# Designing a nanobody against RutR

The target is the HTH-type transcriptional regulator RutR from Pseudomonadota.

Target sequence: MFSRSKDAPVKKEPAAPAKARRTPSAATLKRRHRLVESKRTVILDAALQLFSRFGVHGTSLDQVASLADVSKTNLLYYFSTKDELYLSVLRQLLEVWLRPLRGFSAEQDPLQAIGDYIRIKLELSRDHPAESRLFCLEIVQGAPLLLKELQEPLRDLVESKVQVIQAWIDSGQLAAIEPHHLIFSLWATTQHYADFASQVAAVTGKGLSDPVFFQEVLENVRGLILNGLRPRPAA

Starting nanobody, numbered sequentially along its chain: QVQLVESGGGLVQAGGSLRLSCAASGSDLEFYSTGWYRQAPGKQRELVAAIGLLGGTNYADSVKGRFTLSRDNAKNTVYLQMNSLKPEDTAVYYCNVKKADSYWGQGTQVTVSS

This is the structural model for those sequences.
């Protein structure tokens, strides 16, 4: 039942627009890279807000896309799964929490540097307790997603700052202490007031949002740590 | 205490540019959401641009492509570069830092003449 003439293919396809493929200029590539980075971080900030309030299981990718003002398809271009998004949020959050430690250098007065570090860490605990607890929850479960970040970038940073602390000890500016245990003590004593804020509130009726309590905590944590670090005269 | 000091406002012809600055003391801006709002006479205060804890920037639709928010952590200062200004951009511009509560600067007037 084929009654078609095949001999006049004068069907003129419309001229397809020329698909001229051009190599983008260096300036165009930089602009595209900044746009991609900008959208990625907007999605990360939206995810952080929702994960910190509702938990990872209580948050959908649709909710993140809506808060970030992007389509779900666009979000999936940057993050293939919720776990990948969550890991990326945790990685960026870790960077924010590590910035005060990155500031240690051998040229500083160590008691001043450590005292300032304690204040900054307590301010983060006061102002970002939900974000601190989001990170803490991953760690106490054995870091099932974040472990490689702890074993490599965190370890590398800690080793570099162990060297700074050792230089302070070697020059007689700090009492002898094993530097890893100093760093762990600084983290433990400052982050407790965010990660275990409900315990603090149950025991004392107070939290870091109370300015008087904040100052009391700051002075006592500094006192406990810095008095143990002051150089002692040779006997 | 947190103090925010805006500067850089003024009178500019349409199509011109201005750069607003917000210098902060009493808080390290790198650890907080920071942004700019504006209020035109008889209008409600509206978000112009903000930067989140992880560095994500958001812009109102009316300013996308024309305004750029940036932050200089060493100077503890947030900037709003305003290009291709229109008379509709005329407003008092306020700096904002979101901690437990919001903190605001005194505002700086931007006036765009036709």

Every structure and binding effect described here is a computer prediction, not a measurement.

## The CDR1 and CDR2 contacts

Round 1 combines Y32F in CDR1 with G55S in CDR2, and the modelled interface deteriorates sharply. The binder's Tyr32 hydrogen-bonds to the target's Asp127 and packs against both it and His128. Phenylalanine, lacking the hydroxyl, only grazes His128. Ser55 keeps glycine's backbone hydrogen bond to target Asp45, so suspicion falls on Y32F, although the edits are not separated.

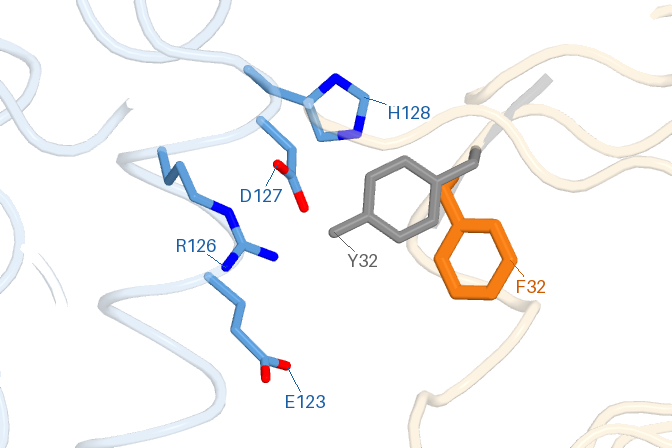
Y32F near target Asp127 and His128, with the old side chain gray, the new one orange and target residues blue. The close-ups each come from a single predicted structure, whose polar contacts are dashed; the text goes by what most predictions agree on, which may be fewer bonds.

Round 2 pairs G56L in CDR2 with K99T in CDR3 and is expected to reduce affinity greatly. In the starting design, Gly56 bonds through its backbone to target Asp45, while Lys99 rests on target Asp127 near the like charge of Arg126. The variant cannot be placed reliably, leaving no new contacts to interpret.

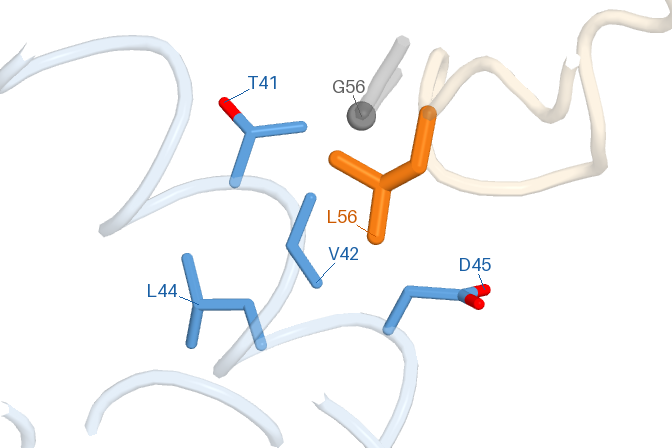
G56L beside target Thr41, Val42, Leu44 and Asp45.

With F31G and L54V in round 3, the modelled interface deteriorates severely, and no dependable binding arrangement emerges. The binder's Phe31 normally covers target Val96, Pro100 and Leu124, and its Leu54 lies against Leu44, Asp45, Leu48 and Gln92. Shrinking both plausibly removes too much hydrophobic packing.

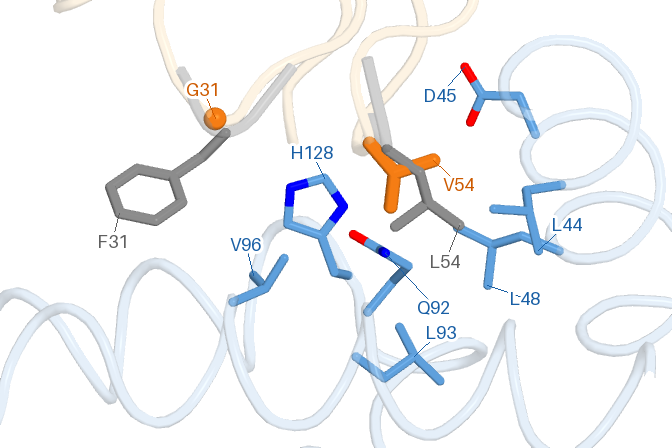
L54V and F31G with target Leu44, Leu48, Val96 and His128.

Round 4 tries E30F and L54N, which are expected to reduce affinity substantially. Phe30 trades a salt bridge with target Arg99 for packing on that residue and Val96, while the binder's Asp28 takes over the bridge. Asn54 hydrogen-bonds to the backbone of target Leu44, but binder residues 53 to 55 lose their backbone bonds to Asp45. A polar amide may suit this leucine-lined patch poorly.

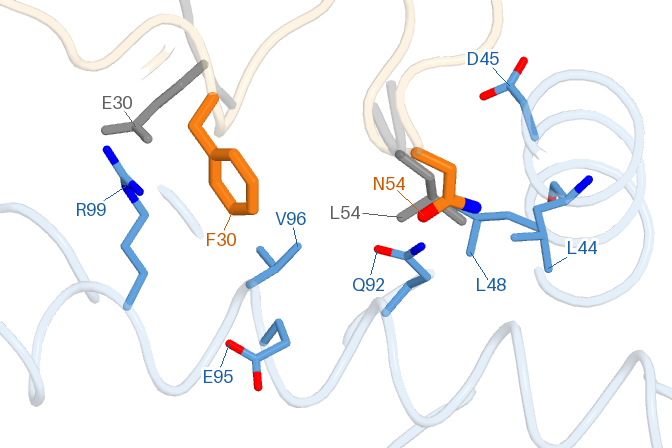
L54N and E30F with target Leu44, Asp45, Val96 and Arg99.

F31L and L54T follow in round 5, and the modelled interface deteriorates markedly. Leu31 preserves phenylalanine's contacts and adds target Arg99. The shorter Thr54 no longer reaches target Gln92, and all the CDR2 backbone bonds to Asp45 disappear, which points toward position 54. The starting sequence remains the working design.

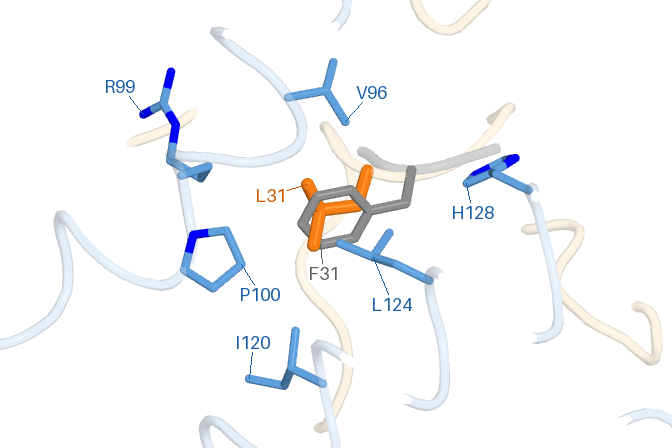
F31L among target Val96, Arg99, Pro100 and Leu124.

## The periphery and position 31

Round 6 introduces N58T in CDR2 and S102D in CDR3, and the modelled interface improves. Neither original residue holds a steady contact. Afterward, Thr58 just brushes target Val42 and Asp102 still has no lasting partner, so the contacts do not explain the gain. Both edits enter the working design.

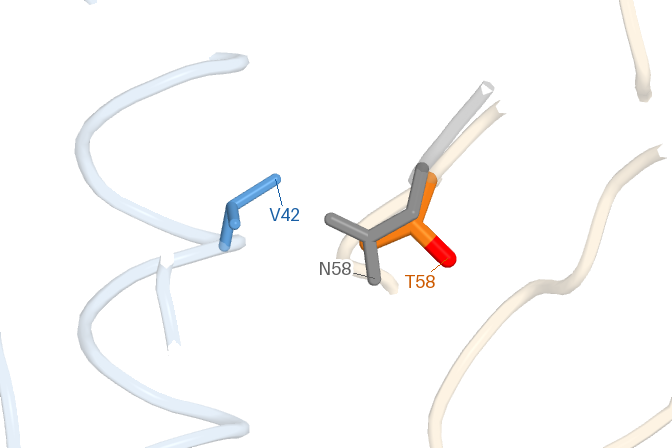
N58T near target Val42.

In round 7, F31L alone is expected to enhance affinity, and it is kept. Leucine gives up the ring's contacts with target Val96 and Ile120 but retains Arg99, Pro100, Leu124 and the backbone bond to His128. Elsewhere, the binder's Leu54 reaches target Leu93 and its Lys99 pairs with Glu123, while its Glu30 exchanges the Arg99 salt bridge for packing. The smaller hydrophobe may let the loops settle better. This result also implicates L54T in round 5.

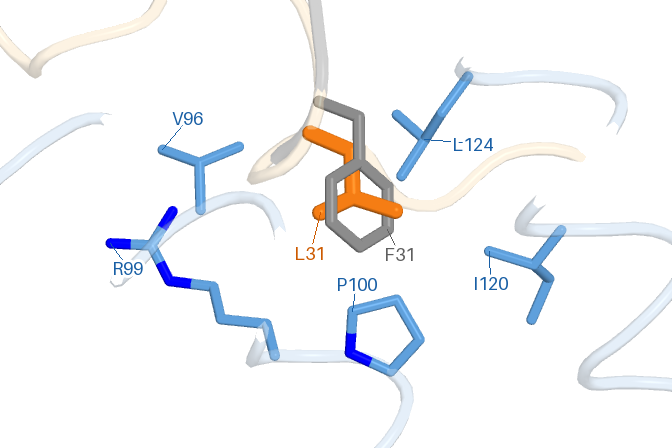
F31L with target Val96, Arg99, Pro100, Ile120 and Leu124.

Round 8 makes L31M and G56L, and the modelled interface deteriorates drastically. No trustworthy complex replaces the one in which Leu31 packs on target Leu124 and Gly56 bonds to Asp45. Because G56L also features in round 2, methionine cannot be judged from this result.

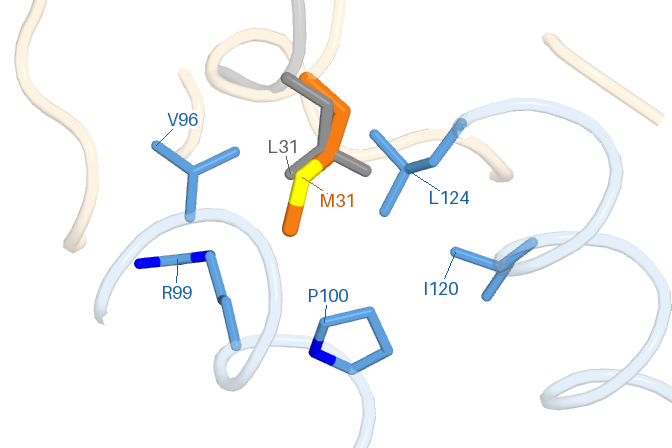
L31M among target Val96, Arg99, Pro100 and Leu124.

## The CDR2 turn and flanking positions

G55N and T57I, in round 9, are expected to enhance affinity and join the working design. Asn55 keeps the backbone hydrogen bond to target Asp45 and adds one to Thr41. Ile57 skims target Val42, where threonine skimmed both Ser38 and Val42. The binder's Glu30 also recovers its salt bridge with target Arg99. Asparagine accommodates many turn shapes typical of glycine, which may explain why it fits, but either edit could supply the gain.

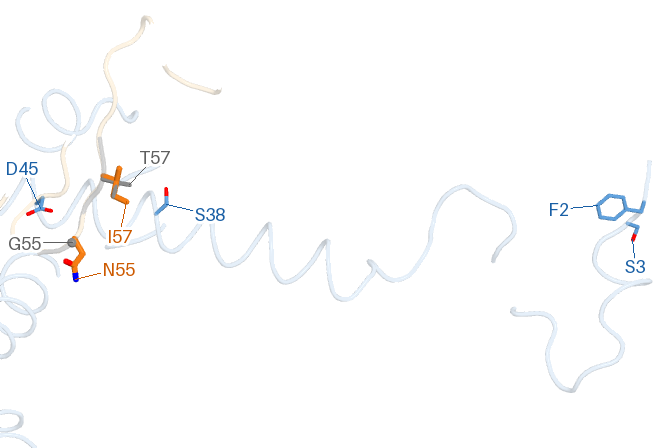
G55N and T57I with target Phe2, Ser3, Ser38 and Asp45.

Round 10 tests G56R alone, and the modelled interface deteriorates steeply. Arginine replaces glycine's backbone bond with a salt bridge to target Asp45 and packs on Thr41 and Val42. In CDR1, however, Leu31 leaves target Pro100 and Leu124, and Tyr32 loses its bond to Asp127. A bulky residue here probably displaces the binder, so an attractive local charge pair costs contacts elsewhere.

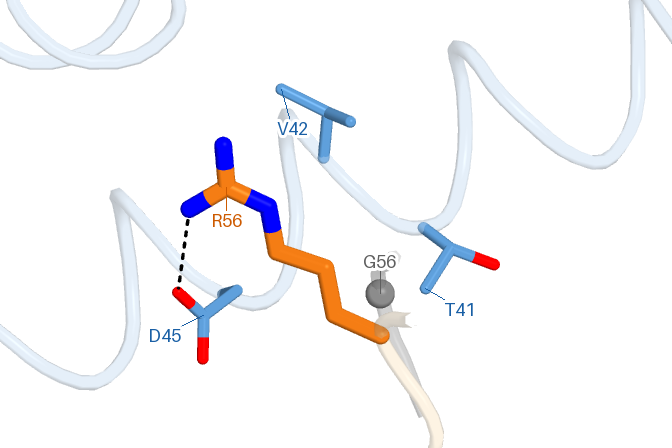
G56R against target Thr41, Val42 and Asp45.

D28I in round 11 leaves predicted affinity about where it was. This CDR1 aspartate only grazes target Arg99, and isoleucine adds a similarly faint touch on Ile120, while the binder's Leu31 loses target Pro100. The position seems too peripheral to matter much, and the edit is dropped.

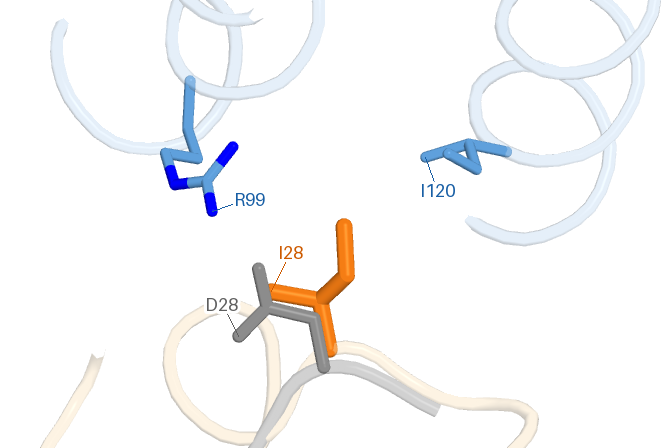
D28I near target Arg99 and Ile120.

Round 12 combines the reversion N55G with D101P in CDR3, and the modelled interface holds roughly steady. Gly55 retains the bond to target Asp45 but not to Thr41, and binder position 101 has no stable contact in either form. Unless proline masks a loss, the Thr41 bond is dispensable, hinting that T57I mattered in round 9. Neither edit is adopted.

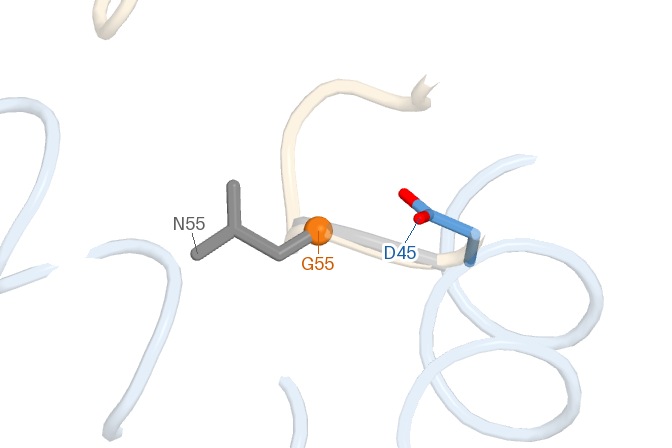
N55G beside target Asp45.

Another reversion, T58N in round 13, is expected to have little effect on affinity. Both residues make only glancing contact with target Val42. This suggests that S102D contributed the gain in round 6, although the surrounding sequence has since changed. The working design keeps Thr58.

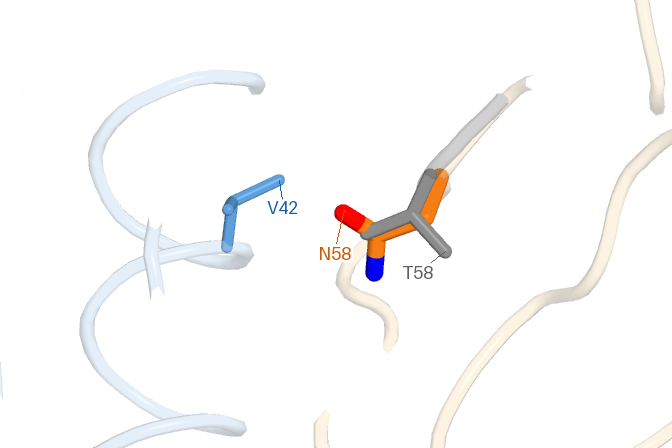
T58N next to target Val42.

## The hydrophobic patch at position 54

For L54I with G56I in round 14, a large reduction in affinity is expected. In the working design, Leu54 packs on target Leu44, Asp45, Leu48, Val89, Gln92 and Leu93, and both edited positions bond to Asp45 through the backbone. The variant finds no reliable placement. Isoleucine branches close to the backbone and could strain either site, though the history of position 56 makes G56I a sufficient suspect.

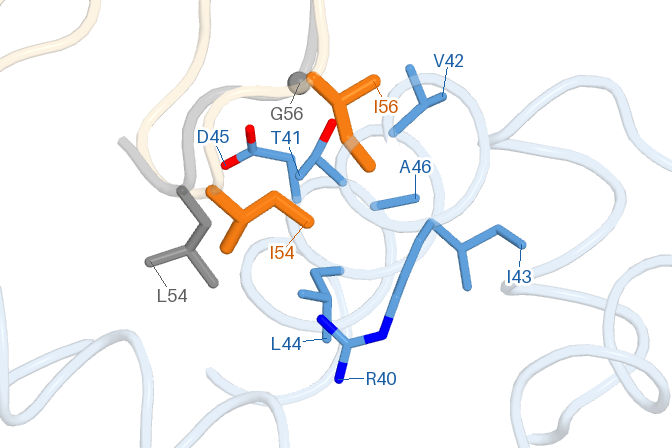
L54I and G56I laid onto the earlier design's pose, beside target residues Arg40 to Ala46.

Round 15 brings L54F and K99W, and the modelled interface deteriorates considerably. Phe54 keeps leucine's contacts and adds target Val96, while Trp99 packs on target Arg126 and Asp127, removing a like-charge pairing. Yet the binder's Leu31 loses target Pro100, Tyr32 loses His128 and Asn55 loses Thr41. One or both large rings may keep neighboring residues from seating.

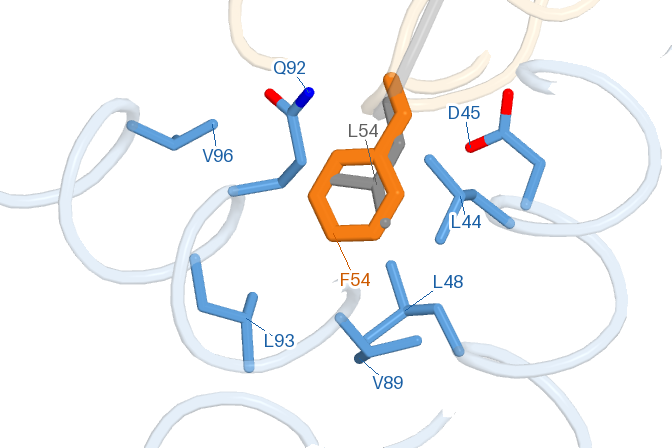
L54F among target Leu44, Leu48, Val89, Leu93 and Val96.

## The contact with Asp127 and His128

Y32P, in round 16, is expected to reduce affinity heavily. Proline loses tyrosine's bond and packing with target Asp127 and scarcely meets His128. The binder's Leu31 also loses its backbone bond to His128, suggesting that proline distorts CDR1. A new salt bridge from binder Lys99 to target Asp127 does not compensate.

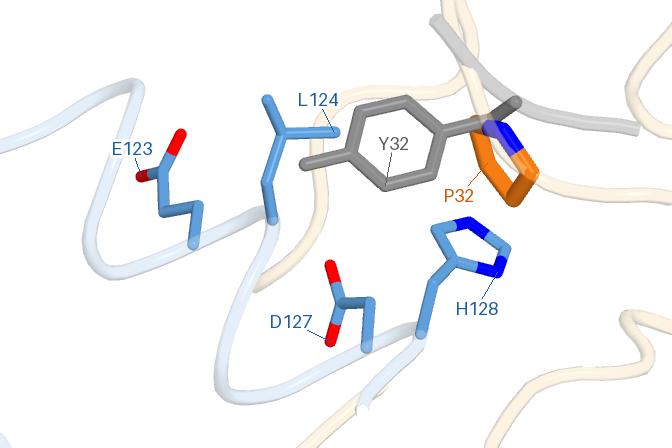
Y32P with target Glu123, Leu124, Asp127 and His128.

In round 17, Y32H makes the modelled interface deteriorate, though less than proline does. Histidine still packs on target Asp127 but hydrogen-bonds to His128 instead, and the binder's Leu31 slips off target Pro100. A polar ring apparently does part of tyrosine's job without the reach of its hydroxyl. Tyr32 stays.

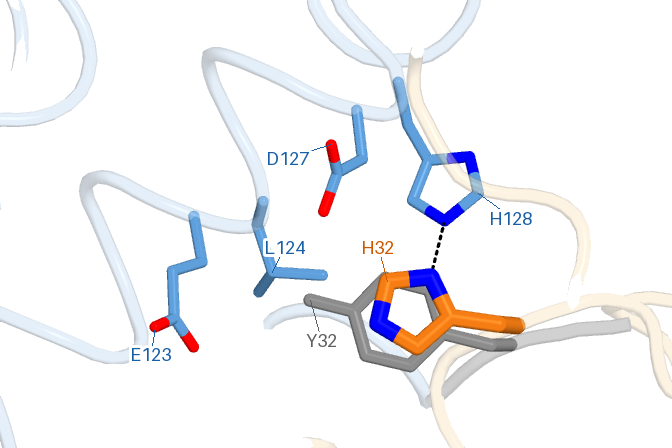
Y32H with target Glu123, Leu124, Asp127 and His128.

## What the RutR surface favors

The best design is the working design from round 9, carrying F31L, G55N, T57I, N58T and S102D. Its interface is modelled with confidence, and its predicted binding is far better than that of the start.

Final sequence: QVQLVESGGGLVQAGGSLRLSCAASGSDLELYSTGWYRQAPGKQRELVAAIGLLNGITYADSVKGRFTLSRDNAKNTVYLQMNSLKPEDTAVYYCNVKKADDYWGQGTQVTVSS

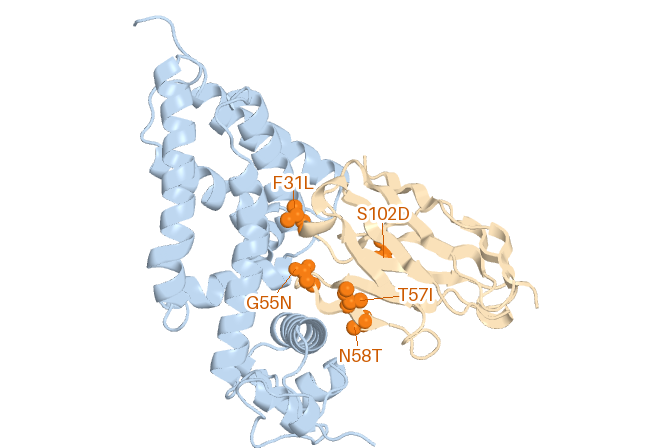
The final complex, with the target pale blue, the binder pale orange and side chains that differ from the start as orange spheres.

The predictions favor a CDR2 backbone, from binder positions 53 to 56, that hydrogen-bonds to target Asp45. Glycine is preferred at 56, where arginine is harmful on its own and every variant with leucine or isoleucine fares badly. Position 55 accepts glycine or asparagine. Leucine at 54 suits the patch around target Leu44, Leu48 and Leu93, although its smaller, polar, isomeric and aromatic replacements are all tested alongside other edits.

In CDR1, the models favor leucine at 31, more than phenylalanine, against target Pro100 and Leu124, and tyrosine at 32 to bond with Asp127 and pack on His128. The binder's Glu30 complements target Arg99, though that salt bridge is not essential to every gain. Peripheral positions such as 28 and 58 tolerate the changes tried. Above all, the predictions argue against adding bulk or a new local contact at the expense of the Asp45 backbone bonds or the seating of CDR1.